# Reading a minibinder interface on enterochelin esterase

The binder covers a patch of an Actinomycetota enterochelin esterase built from loops, helices and a little strand. Arginines run across this surface, interspersed with prolines, glycines and nonpolar side chains.

Target sequence: MEVRDGVTLWSPAGPDEPLPLLVAHDGPEYDELAGLTLFSAAMIQAGRLPSHRVALLSPGDRDEEYSANPAHATALRRTILPALRTAARVRGPVVGMGASLGGLAMLHAHRRHPGLFGGLFLQSASFLDIAVDAHEAERFGRFERVDAFVGRVRRRRPSRTVPTVLTCGLAEENLANNRRMAAVLDRQDYPVRLVEVPDAHNYVGWRDAFDPALVDLLTQVWTS

Starting 63-residue minibinder: SDEETLREIKDMYFDFVDLYGMTPEEAEHKVFSELTPKALLVYGFFIIKHGEEWIEKLRNYDE

Co-folded model of the target and the binder:
């Protein structure tokens, strides 16, 4: 069901049933290329996850919106999540997920507005950091904005921590910056795991990490 | 800084009330239970400073 432009809601029940909510950046790609809603349906049917809804978010200008952009974080808080809650009753904490820049954007929204999410699932997230990613600085026009945000995370303890899972392929360029971010979040007392997988930067590898990593996180957040 | 922490506490409290539908008492308790230790001190001193008006003062903080 389209809730608004760029926001689609998958639901196993009518809108009045209070259910947990999973929110995915790059939602249509996660669904088409990684089978996200099929995975959710299978886990619900198998009794491995509680019944829940999945919101599939599509960006406009992806690089601009997902590169540590305060306007996007505000849109999640003041437009997107309220529209989803109007469309269907939400129970308990909302979990945010994303891949690459979409994963960075979920961490950014959480750090800016610590009440938004109760858990984070961040795959191959683009935690671009000049100390290990200097070669990317000339290849990505928003590198400095992302690097500045990553630096702010490193230097400032959060007001709230949430269960956080990072996954990252052993063969991808984001491995070093994901290892650094996992260490930062651990020092800041996040319940954080880094799951390194024998995969690359693509939706097949991200799909392969849903079981058990996504299942474990959702179980932790939604049954605590 | 304490200012940045108070802005984050404001967002957290009012998101629990306005986005998640908690009562003021539920949101106050949720914030108390989930703030990190340093942020909790900032929260506690703010409440003591403003007394009965602390929710209104938080709503208008840094506007």
């Amino acid at each position: 069901m389209e809730v608004r432009d760029g926001v689609t809601l998958w639901s196993p029940a009518g809108p009045d049933e209070p259910l947990p909510l999973l929110v995915a950046h790059d939602g249509p790609e996660y669904d088409e290329l990684a089978g996200l809603t099929l995975f959710s349906a299978a886990m619900i049917q198998a009794g491995r996850l509680p019944s829940h809804r999945v919101a599939l978010l599509s960006p406009g200008d992806r690089d601009e919106e997902y590169s540590a952009n305060p306007a996007h974080a505000t849109a999640l808080r003041r437009t997107i999540l309220p529209a989803l809650r109007t469309a269907a009753r939400v129970r308990g904490p909302v979990v945010g997920m994303g891949a690459s820049l979409g994963g960075l954007a979920m961490l950014h929204a959480h750090r800016r507005h610590p009440g938004l999410f109760g858990g984070l699932f961040l795959q191959s997230a683009s935690f671009l950091d000049i100390a290990v990613d200097a070669h990317e600085a000339e290849r990505f026009g928003r590198f400095e904005r992302v690097d500045a945000f990553v630096g702010r995370v490193r230097r400032r303890r959060p007001s709230r921590t949430v269960p956080t899972v990072l996954t990252c392929g052993l063969a991808e360029e984001n491995l070093a910056n994901n290892r650094r971010m996992a260490a930062v979040l651990d020092r800041q007392d996040y319940p954080v795991r880094l799951v390194e997988v024998p995969d690359a930067h693509n939706y097949v590898g991200w799909r392969d990490a849903f079981d058990p990593a996504l299942v474990d996180l959702l179980t932790q957040v939604w049954t605590s | 800084s304490d200012e940045e922490t108070l802005r984050e506490i404001k967002d957290m409290y009012f998101d629990f009330v306005d986005l998640y539908g908690m009562t003021p008492e539920e949101a106050e308790h949720k914030v108390f239970s989930e703030l990190t230790p340093k942020a909790l001190l900032v929260y506690g001193f703010f409440i003591i400073k403003h007394g009965e008006e602390w929710i209104e003062k938080l709503r208008n903080y840094d506007e």

The binder's first helix reaches from target Arg156, past Pro114 and Gly115, to Arg77 and Arg85. The loop after its second helix lies against target Pro158, Ser159 and Arg160.

All structures and outcomes here are predictions, with no experimental measurements behind them. Each variant is compared with the parent sequence, the best design so far.

## 1. Phe16 to Gln

Should Phe16 become Gln, predicted recognition of the target deteriorates sharply. In the parent, this first-helix ring rests against target Gly115 and Arg160, whereas the variant cannot be placed reliably. A flexible polar amide probably cannot replace the ring's broad nonpolar face. Phe16 stays.

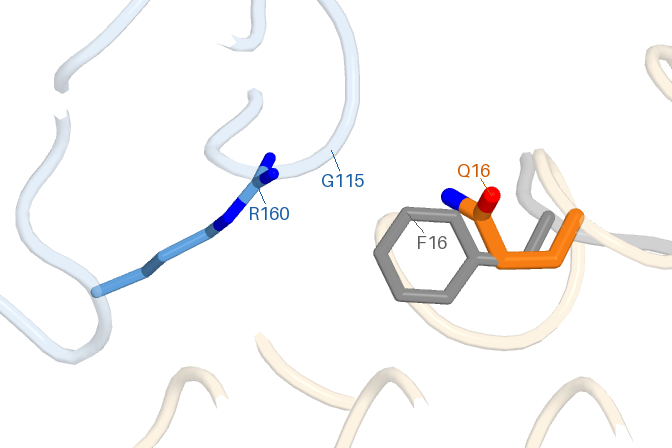
Phe16 to Gln is overlaid on the parent's pose, with the old side chain gray, the new one orange, and target Gly115 and Arg160 blue. Here and below, any dashes link polar atoms that lie close in one sampled model; the text counts only contacts that most of the models share.

## 2. Asp11 to Gln, Leu35 to Thr, Thr36 to Asn

In silico, these changes should lower affinity. On the first helix, Gln11 keeps the hydrogen bond to target His113 but loses the salt bridge to Arg77. In the loop, Thr35 only grazes target Ser159, while Asn36 hydrogen-bonds to the target backbone but no longer packs against Pro158 or Arg160. Binder Thr5 also loses its bond to target Arg156. Any of these losses could contribute, and the parent is retained.

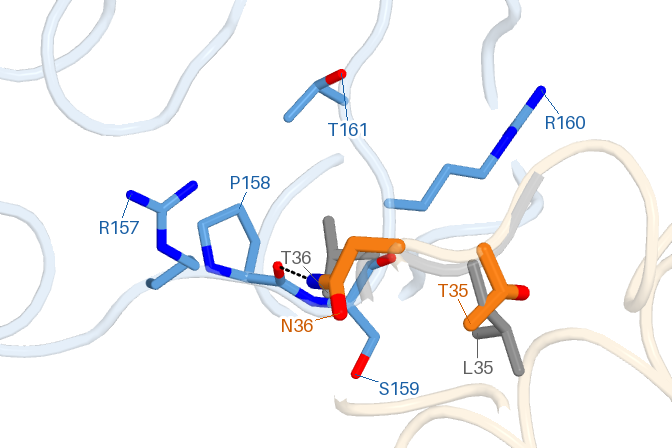
Thr36 to Asn and Leu35 to Thr appear beside the target stretch from Arg157 to Thr161.

## 3. Leu19 to Tyr, Leu35 to Gln, Thr36 to Val

This combination is predicted to make a far worse binder and is dropped. In the parent, first-helix Leu19 nestles against target Leu81, Pro82 and Arg85; the variant has no dependable binding geometry. Tyrosine may crowd that spot, and valine lacks threonine's hydrogen-bonding hydroxyl, but the three effects cannot be separated.

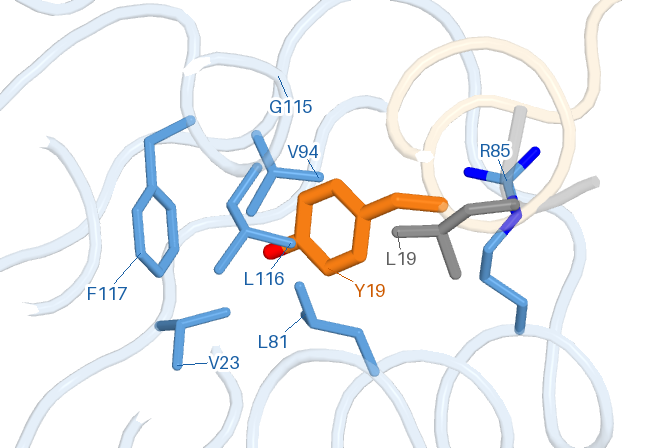
Leu19 to Tyr is superimposed on the parent's pose near target Leu81, Arg85, Val94 and Leu116.

## 4. Glu34 to Leu

Glu34 to Leu, when placed in the parent sequence, shifts modelled binding very unfavorably. This second-helix glutamate forms a salt bridge with target Arg160. The variant's placement is uncertain, but leucine cannot pair with a positive charge, which plausibly explains the loss. Glu34 is kept.

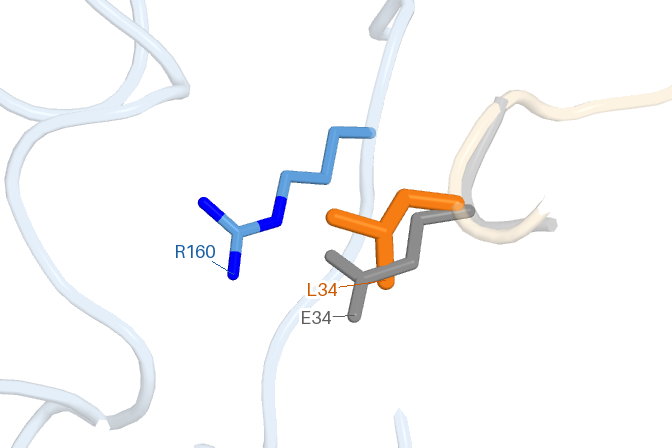
Glu34 to Leu is shown with target Arg160.

## 5. Thr36 to Ser

With Thr36 to Ser installed, the binder is expected to prove far inferior. The parent's loop threonine hydrogen-bonds to the target backbone and fits against Pro158, Ser159 and Arg160. Serine keeps the hydroxyl, yet no convincing complex emerges, suggesting that threonine's methyl group supports packing or loop shape. Thr36 remains.

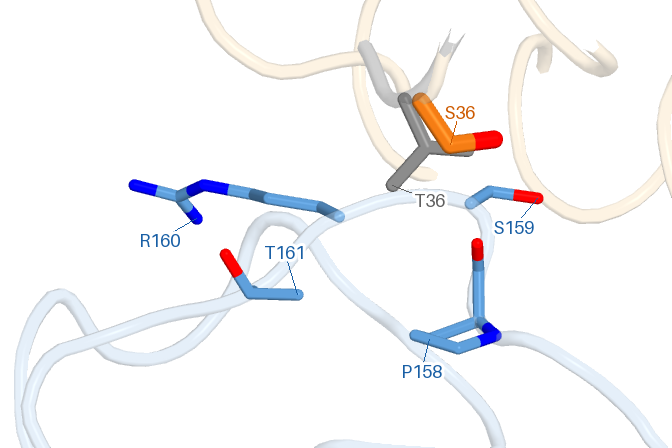
Thr36 to Ser is overlaid on the parent's pose beside target Pro158 through Thr161.

## 6. Phe16 to Thr, Thr36 to Tyr, Ala39 to Asn

Swapped into the parent sequence, these changes severely impair predicted binding and are discarded. Ala39, on the third helix, sits against target Ser159, as Thr36 does. Larger side chains may crowd this area while Thr16 removes the ring beside target Arg160, although no trustworthy structure distinguishes these possibilities.

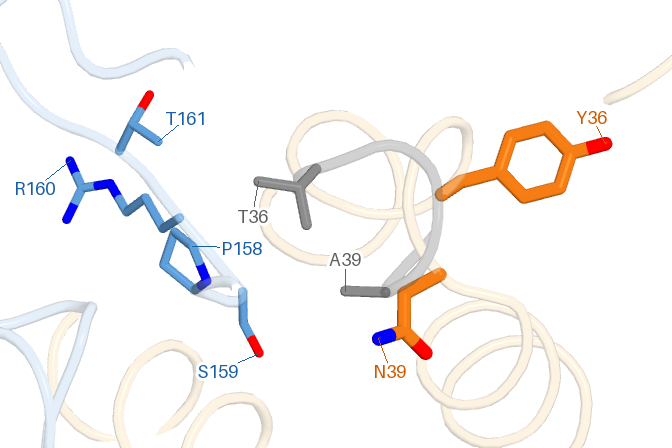
Thr36 to Tyr and Ala39 to Asn are superimposed on the parent's pose near target Pro158 through Thr161.

## 7. Leu35 to Tyr

Should Leu35 become Tyr, computed recognition deteriorates greatly. The loop leucine leans on target Ser159, and the variant finds no reliable position. A longer, rigid aromatic side chain may fit this junction poorly. The parent stands.

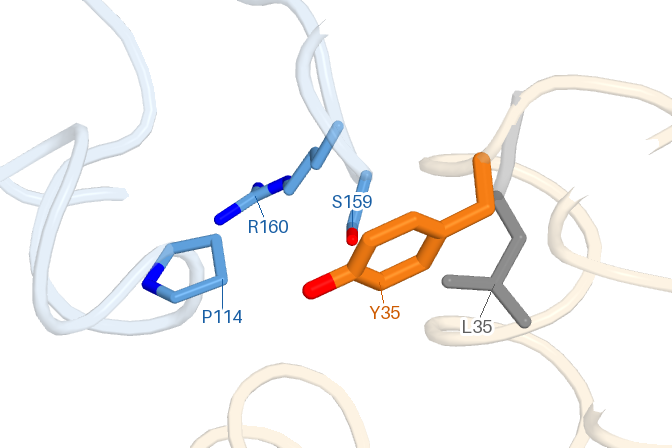
Leu35 to Tyr is drawn on the parent's pose with target Pro114, Ser159 and Arg160.

## 8. Leu35 to Glu

In silico, Leu35 to Glu should lower affinity steeply. The complex is again uncertain, even though an acid might seem suited to nearby target Arg160. Together with the tyrosine result, this suggests that the contact with target Ser159 favors a moderately sized nonpolar side chain. Leu35 stays.

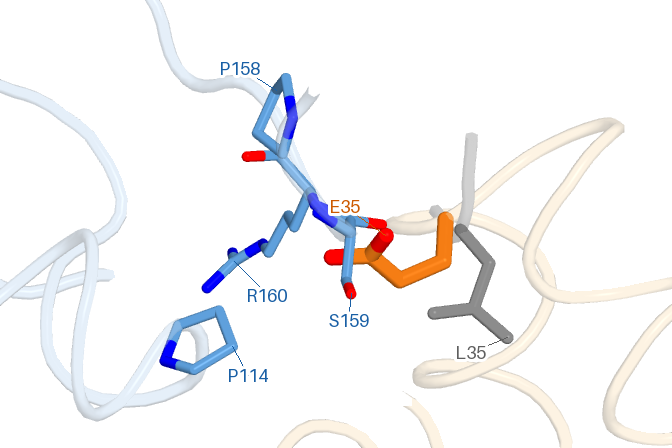
Leu35 to Glu is overlaid on the parent's pose near target Pro114, Pro158, Ser159 and Arg160.

## 9. Thr5 to Asp, Met12 to Gln, Glu34 to Trp

The prediction for this trio is a much worse binder, so it is set aside. In the parent's first helix, Thr5 hydrogen-bonds to target Arg156 and Met12 covers target Gly115 and Arg160. The new contacts are unresolved. Losing Glu34's charge is a plausible cause, as in variant 4, but the other changes may contribute.

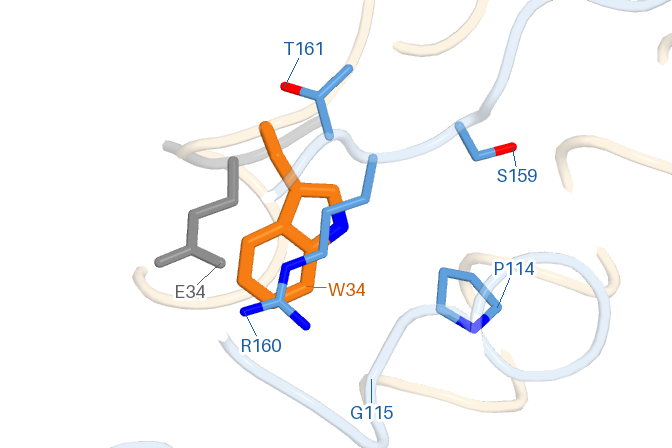
Glu34 to Trp is superimposed on the parent's pose near target Pro114, Gly115, Ser159 and Arg160.

## 10. Asp18 to Glu

Asp18 to Glu, when placed in the parent sequence, shifts predicted binding favorably. The change extends a first-helix acid by one methylene, yet neither form holds a consistent target contact here. Binder Lys30 now approaches target Arg160, an ordinarily repulsive pairing, so the contacts do not explain the gain. Glu18 is carried forward.

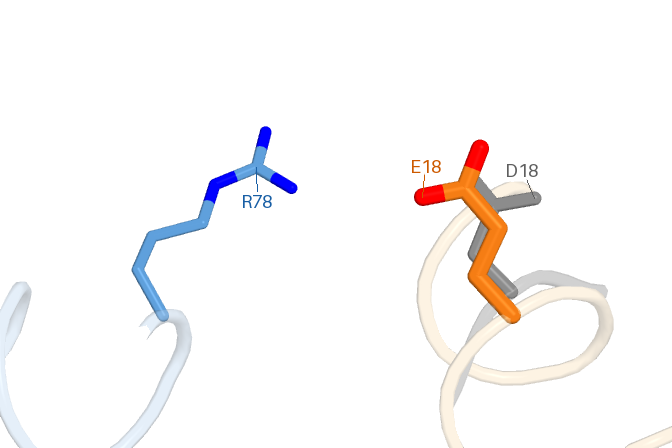
Asp18 to Glu is shown with target Arg78.

## 11. Ser1 to Asp, Glu4 to Gln, Leu19 to Asp

With these changes installed, the binder is expected to be greatly inferior. In the parent, terminal Ser1 only brushes target Arg156, while first-helix Glu4 forms a salt bridge with it. The variant lacks a dependable placement. Neutralizing Glu4 could hurt, as could putting a charge against nonpolar target Leu81 and Pro82. None of the changes is kept.

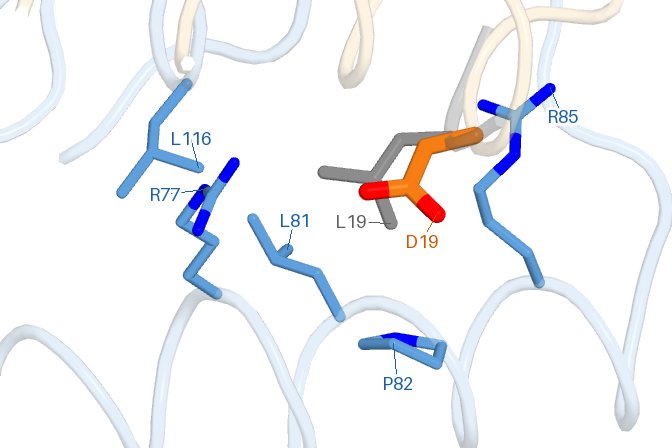
Leu19 to Asp is drawn on the parent's pose with target Arg77, Leu81, Pro82, Arg85 and Leu116.

## 12. Asn60 to Lys

Swapped into the parent sequence, Asn60 to Lys impairs modelled binding. This fourth-helix position has no lasting target contact before or after, leaving the decline unexplained by the interface. Asn60 is retained.

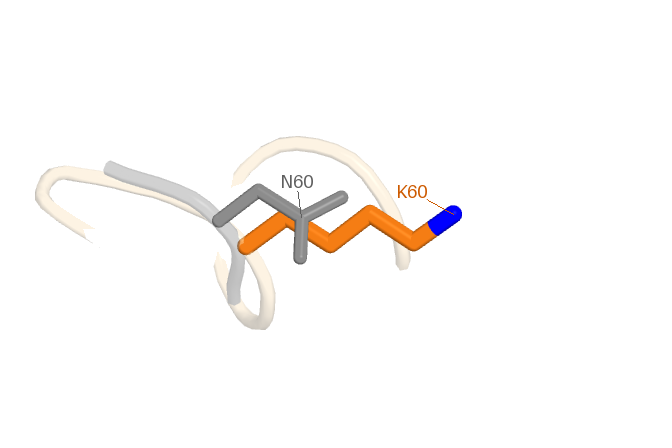
Asn60 to Lys is shown with no target residue near enough to draw.

## 13. Asp15 to Ser

Should Asp15 become Ser, predicted recognition improves. This first-helix position trades its salt bridge with target Arg77 for a hydrogen bond and settles against Gly115. Binder Asp11 gains packing against target His113 and Pro114, plus a hydrogen bond to the Gly115 backbone, although Asp11, Phe16 and Glu34 each give up some other packing. The smaller serine may let the helix seat better on the target loop. Ser15 joins the parent.

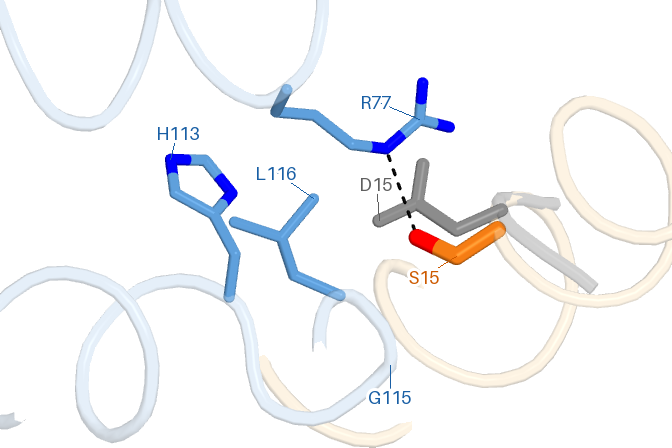
Asp15 to Ser appears among target Arg77, His113, Gly115 and Leu116.

## 14. Asp11 to Lys

In silico, Asp11 to Lys should lower affinity drastically. The aspartate links target Arg77, His113 and the Gly115 backbone, and the variant yields no credible arrangement. Lysine probably both repels Arg77 and forfeits the hydrogen bonds that a carboxylate accepts. Asp11 stays.

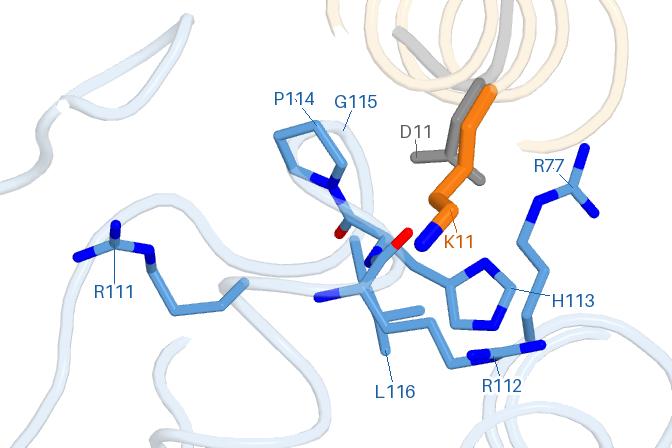
Asp11 to Lys is overlaid on the parent's pose near target Arg77, His113, Pro114 and Gly115.

## 15. Arg7 to Phe, Tyr13 to Phe, Lys38 to Asn

This set is predicted to make a better binder, and all three changes are adopted. None of the old residues steadily contacts the target. On the first helix, Phe7 now skims target Arg112, while Phe13 stays uninvolved, as does third-helix Asn38. Binder Thr36 gains a hydrogen bond to the target Ser159 backbone. Shedding positive charge may suit this arginine-rich surface, but no single change can be credited.

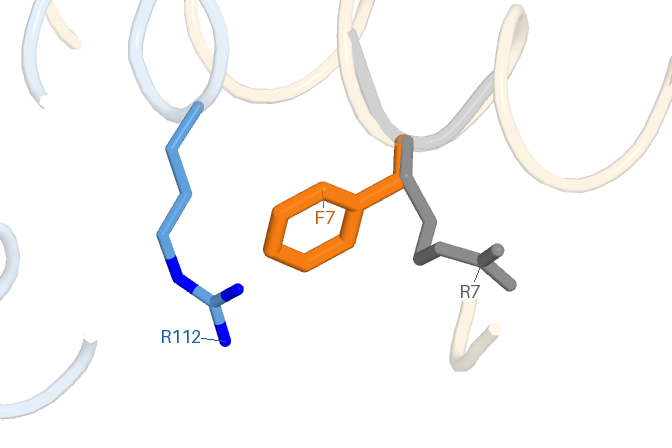
Arg7 to Phe is shown beside target Arg112.

## What the predictions favor

The best design overall combines Arg7 to Phe, Tyr13 to Phe, Asp15 to Ser, Asp18 to Glu and Lys38 to Asn. Its interface is confidently modelled, and its predicted binding is far better than the starting design's.

Final sequence: SDEETLFEIKDMFFSFVELYGMTPEEAEHKVFSELTPNALLVYGFFIIKHGEEWIEKLRNYDE

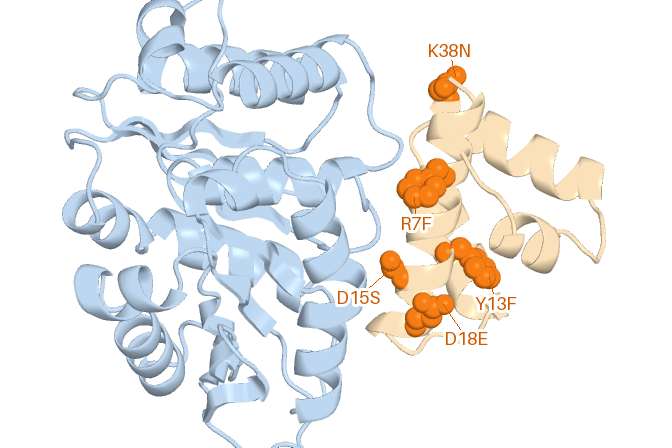
The final complex shows the target in pale blue and the binder in pale orange, with side chains that differ from the start as orange spheres.

The predictions favor binder acids placed against target arginines: Glu4 and Glu8 at Arg156, Asp11 at Arg77, and Glu34 at Arg160. Glu18 also pairs with target Arg77 in the final model. A salt bridge is not always the best option, however, since position 15 does better with a small, neutral serine.

They also favor nonpolar packing from binder Met12, Phe16, Leu19 and Tyr20, although only Phe16 is tested alone and Tyr20 is never varied. Around target Ser159, the preferred arrangement is an aliphatic Leu35, a small Ala39 (changed only in combination), and Thr36 with both its hydroxyl and its methyl.

The predictions argue against a positive charge at binder position 11, a polar replacement for Phe16, loss of the acid at 34, a bulky aromatic or an acid at 35, and even a conservative trimming of Thr36.